# A minibinder against a CENP-V/GFA domain-containing protein

The target is a CENP-V/GFA domain-containing protein from Herpotrichiellaceae.

Target sequence: MSDDVINSPTSPTVKPKSKSYEGSCHCGRVRFTMKLSPPVEDGPVTSCNCSICAINGYLMVYPLESNITWLSGFDELTTYTFGKEKIAHSFCSTCGTSIGGKSTDPNFFADNRALNVRTLKGVDVDALRLRKVDGRNAEIKLPSDAPRKLSR

Starting binder sequence: QEEDEEEEEEEEDRIYKEAEKEQKELKKELRRLEKKGGGDEEAKEIIEIALQELFAKYAPIFFQ

Computed backbone of the complex, before any changes:
Amino acid sequence: MSDDVINSPTSPTVKPKSKSYEGSCHCGRVRFTMKLSPPVEDGPVTSCNCSICAINGYLMVYPLESNITWLSGFDELTTYTFGKEKIAHSFCSTCGTSIGGKSTDPNFFADNRALNVRTLKGVDVDALRLRKVDGRNAEIKLPSDAPRKLSR
Amino acid sequence: QEEDEEEEEEEEDRIYKEAEKEQKELKKELRRLEKKGGGDEEAKEIIEIALQELFAKYAPIFFQ
Repeated sequence: MSDDVINSPTSPTVKPKSKSYEGSCHCGRVRFTMKLSPPVEDGPVTSCNCSICAINGYLMVYPLESNITWLSGFDELTTYTFGKEKIAHSFCSTCGTSIGGKSTDPNFFADNRALNVRTLKGVDVDALRLRKVDGRNAEIKLPSDAPRKLSR
Repeated sequence: QEEDEEEEEEEEDRIYKEAEKEQKELKKELRRLEKKGGGDEEAKEIIEIALQELFAKYAPIFFQ
């Protein structure tokens, strides 16, 4: 209570429900800001075990693209697709840092981007609450309402 | 064997279409709120969070 102007019993001196981050690849060629609500530290971050996520070490959040500002290097990202090519994965062409993934279909979540939390400055990844997802085994077994899934 | 592969492709297509439909409904509501001349930032934030969570639900299925 050091600044002392507080008398309102109904005042919601509620801290902002979003936070802005600066992120970059290791070499610094790719730089961006991201605003996320709730903050990365307050929500679950996705940790998926599918092959690309495991190999790249992805820890993912899924901001709207409009909440990302690319400061430099966006045009220098290399993209990689495989399988059915639904997601384009991007990494720095110089240092290989994996930035994230984006839908290749303009009608399928094209306003969002999956973003690798490890690229964000000031985020202690060891303190994050993780949503562990079994992407290697679960994707076909998850019809939205059924508790049991078809075996593959 | 050929029937099993076709059934899996039909199921993936159905999941994809369901995801696309859910996403479109949320985006429509977000546009409606933006058109109303933006006083309701809390409502917009709720929709944005819902879009993030929806993509989080479906992204692992399609990252492969």

All structures and binding effects described here are predicted, not measured.

## The ends of the binder and the face of helix 2

Trial 1 applies E8->D/I61->N to the starting binder, our initial template (the best design so far). Neither original residue touches the target steadily. Predicted binding versus the template: about equivalent. D8 now meets target K141 and N61 meets target I140, while binder Q64 trades target C50 and G135 for S51. These changes may cancel out. Only improvements carry forward, so the template stays.

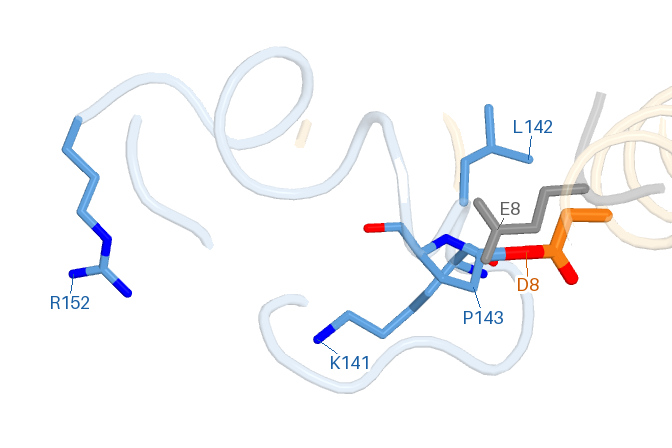
E8->D near target K141, L142 and P143, with the old side chain gray, the new one orange and target residues blue. The close-ups each come from a single predicted structure, whose polar contacts are dashed; the text counts only contacts that most of the models share.

Trial 2 is E12->A/L51->F. E12 forms a salt bridge with target K84, and L51 grazes target L64, F109 and N112. Here the pair lowers predicted binding. F51 rests against target L64 and makes a backbone hydrogen bond to N112, but alanine cannot keep the salt bridge. Either the lost charge pair or the bulkier ring could be responsible.

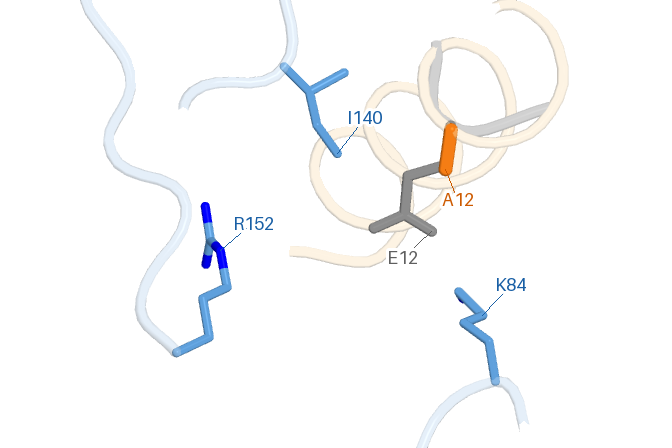
E12->A near target K84, I140 and R152.

Trial 3 is A56->N/F63->L. A56 lies against target Y62, while F63, in the terminal loop, nestles among target I52, C53, Y58, M60, I87, H89 and A114. Compared with the template, the pair produces similar modelled binding. N56 hydrogen-bonds to target T46 and Y62, and L63 keeps only target I87. The new bonds may offset the lost packing, or the ring may contribute less than it appears to.

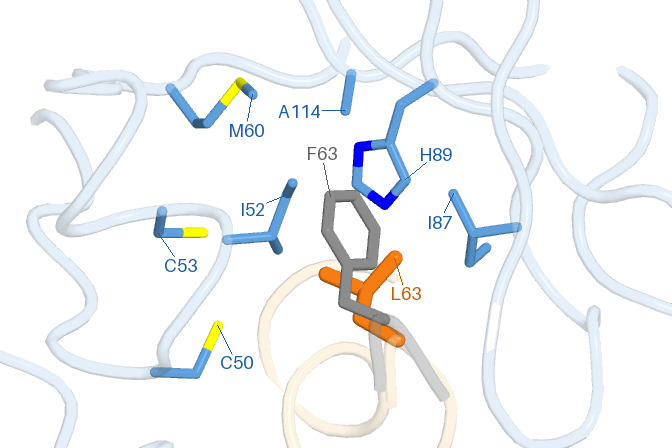
F63->L among target I52, C53, M60, I87 and H89.

Trial 4 is E18->M/E53->K. E18 has no steady target partner, whereas E53 pairs with target R131. Predicted binding versus the template: about equal. Neither new side chain engages the target, though the backbone of binder A56 picks up target R131. The salt bridge seems dispensable.

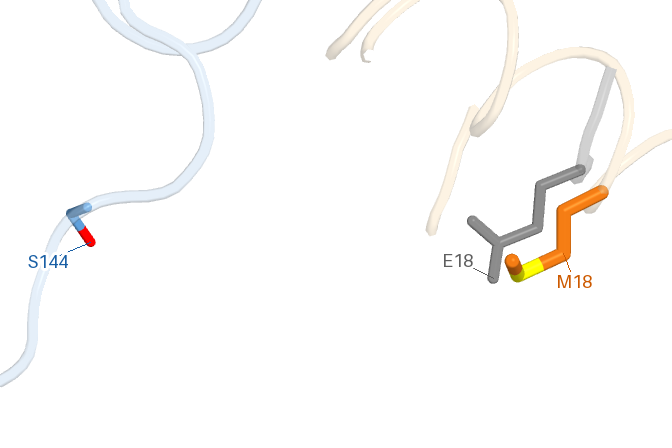
E18->M near target S144.

Trial 5 is Q52->T/Y58->K. Binder Q52 hydrogen-bonds to the backbone of target S37 and touches Y62 and P63; binder Y58 leans on target F109. Here the substitutions lower computed binding. T52 bonds to the backbone of target Y62 instead, K58 finds no steady partner, and neighbouring packing against target S37 and P38 fades. Threonine's shorter reach and the lost aromatic contact are both plausible causes.

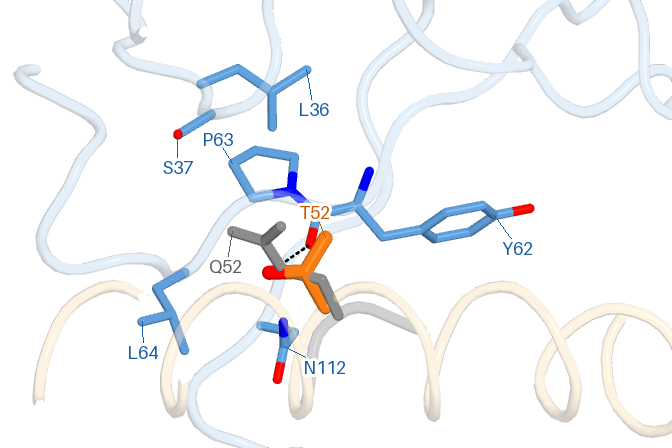
Q52->T beside target S37, Y62 and P63.

## Polar contacts along both helices

Trial 6 is Y16->T/K27->H, on helix 1. Y16 touches target K86, D105 and F108, hydrogen-bonding to D105, and K27 forms a salt bridge with target D111. The pair produces predicted binding much like the template's. T16 only skims the target and H27 stays against target D111. New contacts from binder A19 and Y58 to target F109 and F108, respectively, may compensate.

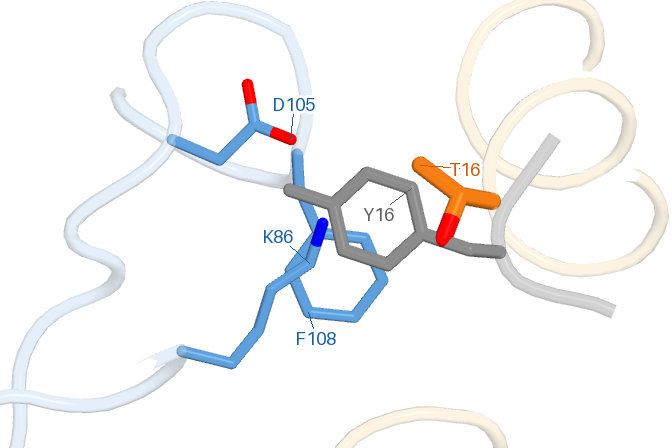
Y16->T beside target K86, D105 and F108.

Trial 7 is E53->D/A59->G, shortening the partner of target R131 and removing a methyl group that brushes target Y62. Expected binding versus the template: roughly equivalent. Neither replacement holds a target contact, again suggesting that this salt bridge adds little.

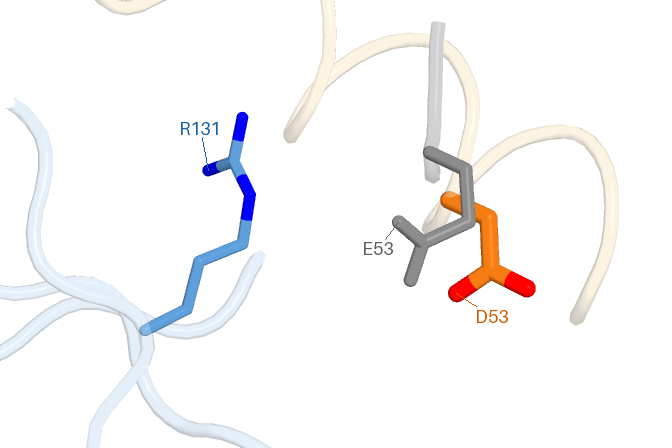
E53->D near target R131.

Trial 8 is E11->I/E20->D. E11 makes no lasting target contact, and E20 rests on target N107. Here predicted binding holds about steady. I11 reaches target K141, L142 and P143, while the shorter D20 nearly loses target N107, so a gain may balance a loss.

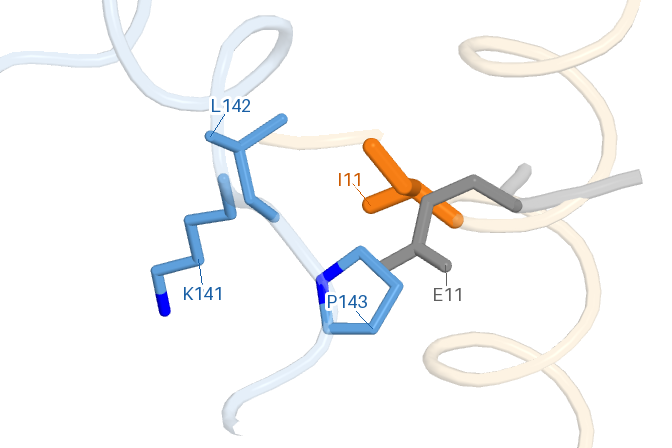
E11->I beside target K141, L142 and P143.

## Helix 2 and the terminal loop

Trial 9 is L51->H/E53->W. L51 lightly touches target L64, F109 and N112, and E53 pairs with target R131. Compared with the template, the result is looser predicted binding. H51 meets target L64 and W53 meets target P143 and A146, but packing against target N107 and S37 is lost elsewhere. Losing the salt bridge is tolerated in trials 4 and 7, so a poor fit of one or both rings is the likelier cause.

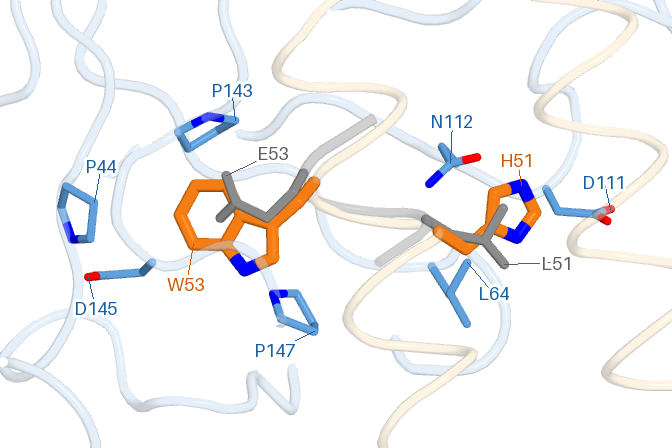
L51->H/E53->W near target L64, N112 and P143.

Trial 10 is E48->S/P60->Y. E48 touches target L64 and hydrogen-bonds to N67; P60 sits against target V133. Computed binding versus the template: about the same. S48 scarcely reaches the target, but Y60 spreads over target V133, D134 and G135, and binder L51 settles against target L64, perhaps making up the difference.

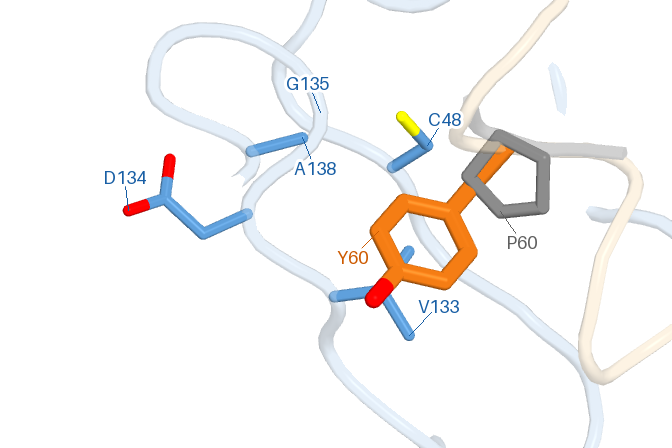
P60->Y beside target V133, D134 and G135.

Trial 11 is I49->H/Q52->Y. I49 covers target S37 and P38, while Q52 links the backbone of target S37 with Y62 and P63. Here the pair lowers predicted binding. H49 largely withdraws, and Y52 contacts target L36, V61 and Y62 without the hydrogen bond. Both replacements of Q52 lose that bond, which suggests it matters, although neither is tested alone.

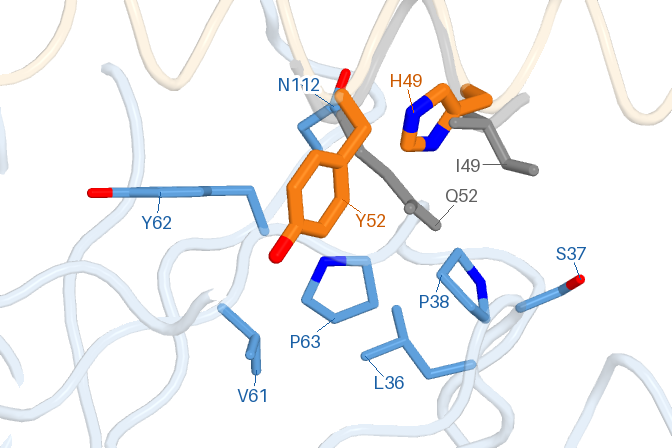
I49->H/Q52->Y near target L36, S37, P38 and Y62.

Trial 12 is E48->K/I61->L. E48 contacts target L64 and N67, and I61 has no steady partner. The pair produces modelled binding comparable to the template's. K48 keeps target L64 but drops the bond to N67, and L61 finds target I140. As in trial 10, that hydrogen bond appears expendable.

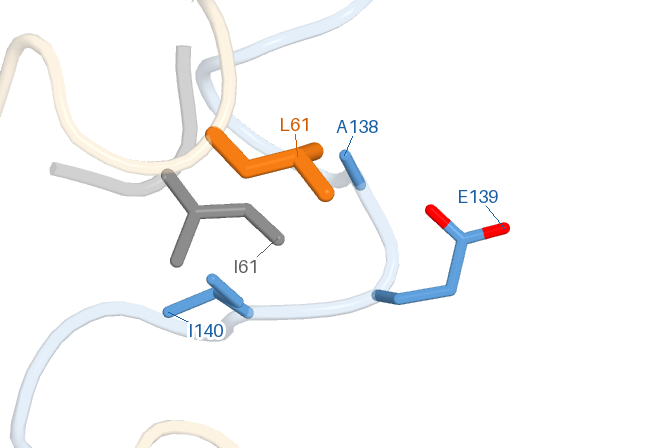
I61->L near target A138, E139 and I140.

Trial 13 is E8->D/F62->I. E8 lacks a stable contact, and F62 lies against target K86 and F108. Predicted binding versus the template: essentially level. D8 stays unengaged this time, while I62 keeps both partners and adds target I87. An aliphatic side chain seems to serve as well as the ring.

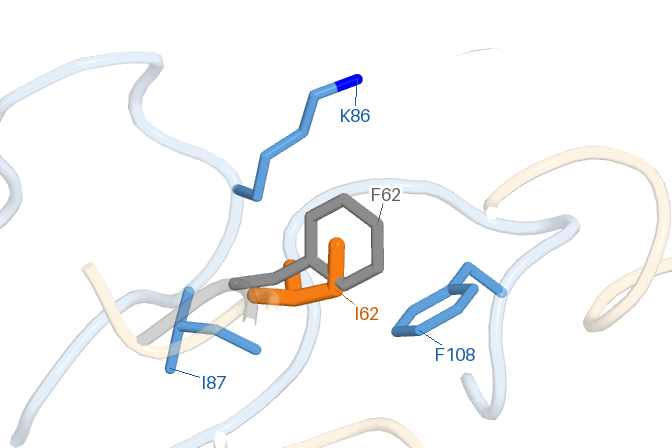
F62->I beside target K86, I87 and F108.

Trial 14 is K57->Y/F63->L. K57 has no steady target contact, and F63 occupies the largely hydrophobic cluster that includes target I52, M60 and I87. Here the pair raises predicted binding and becomes part of the template. Y57 hydrogen-bonds to the backbone of target K141 and lies against P143, while L63 retains only target I87. Because F63->L brings no net gain alongside A56->N, the tyrosine, offering both a ring and a hydroxyl, is the likelier contributor, but no variant isolates it.

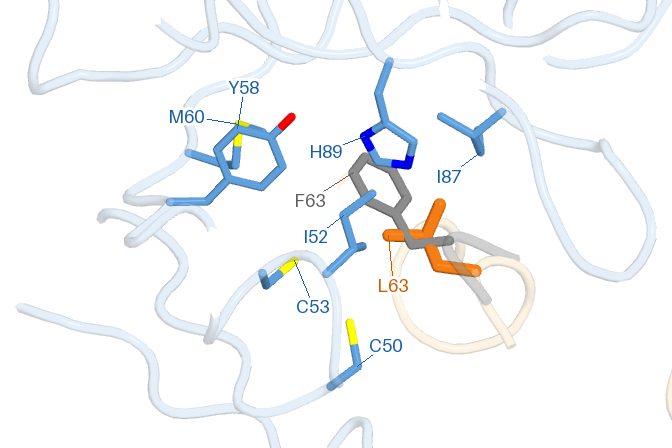
F63->L among target I52, Y58, M60, I87 and H89.

## Helix 1 and the target loop from D105 to D111

Trial 15 adds Q23->D/K27->M to this template. Q23 hydrogen-bonds to the backbone of target N107 and touches F109; K27 pairs with target D111. The substitutions produce tighter predicted binding and are carried forward. D23 bonds to the backbone of target F109, M27 rests against target D111, and binder R31 takes over the salt bridge. The gain may come from adding methionine packing while preserving a charge pair. Binder Y57 loses its bond to target K141, so that bond seems inessential.

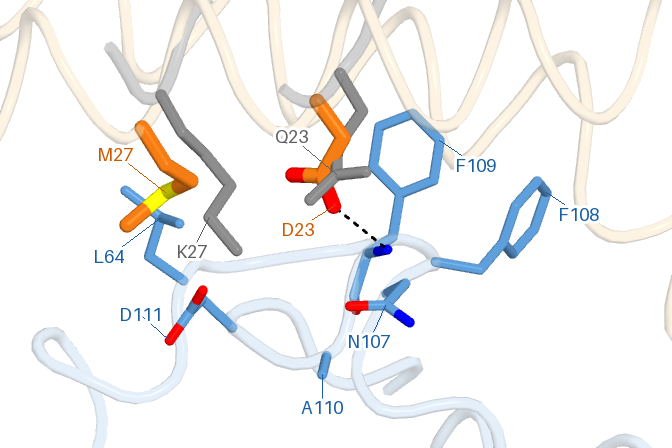
Q23->D/K27->M beside target N107, F109 and D111.

Trial 16 is Y16->F/D23->S. Y16 hydrogen-bonds to target D105 and touches F108, and D23 bonds to the backbone of target F109. Predicted binding versus the updated template: weaker. F16 and S23 still touch target F108 and F109, respectively, but both hydrogen bonds disappear. Trial 6 tolerates losing the bond from Y16, which points tentatively to binder position 23 or to the double loss.

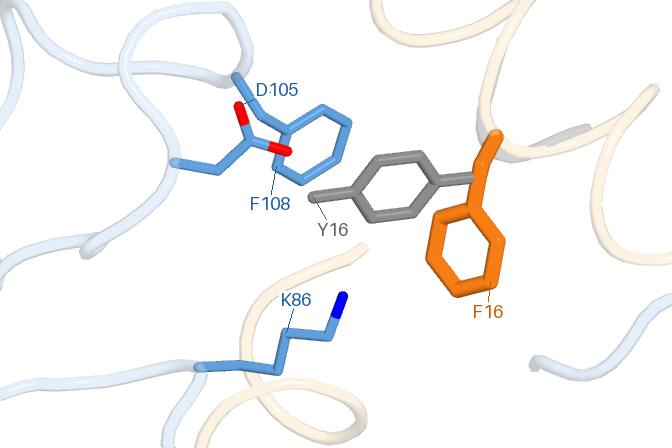
Y16->F beside target K86, D105 and F108.

## The whole interface

The best design comes from trial 15. It carries Q23->D/K27->M/K57->Y/F63->L and is predicted to bind better than the start, with a confidently modelled interface.

Final binder sequence: QEEDEEEEEEEEDRIYKEAEKEDKELMKELRRLEKKGGGDEEAKEIIEIALQELFAYYAPIFLQ

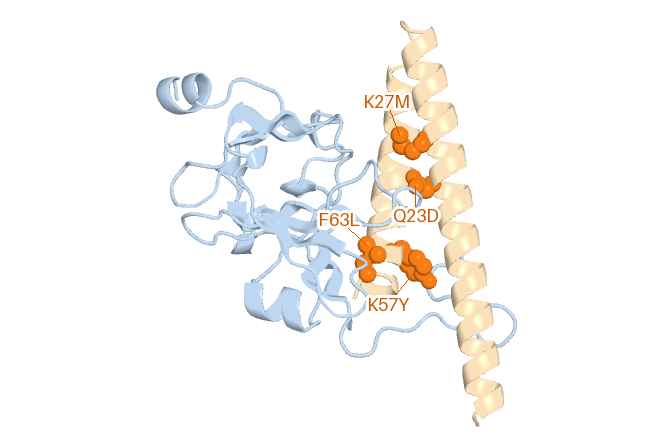
The final complex, with the target pale blue, the binder pale orange and side chains that differ from the start as orange spheres.

The predictions favor a binder that covers target F108 and F109 with nonpolar and aromatic side chains: Y16, A19, L51, L54, F55, Y58 and F62. Along the same target loop, they favor aspartate at binder position 23 to bond to the backbone, together with M27 and R31 against target D111. On helix 2, they favor keeping hydrophobic I49 and the long amide of Q52 beside target S37, P38 and Y62. They also favor the combination of Y57, which ends up against target L150, and L63, against target K86, I87 and F108.

Binder positions 48, 53, 60 and 61 look more permissive, and extra contacts do not guarantee a predicted gain. Because substitutions come in pairs, the cautions are provisional: avoid rings at binder position 51, replacing Q52 along with I49 or Y58, removing the charge of E12, and giving up the hydrogen bonds at positions 16 and 23 together.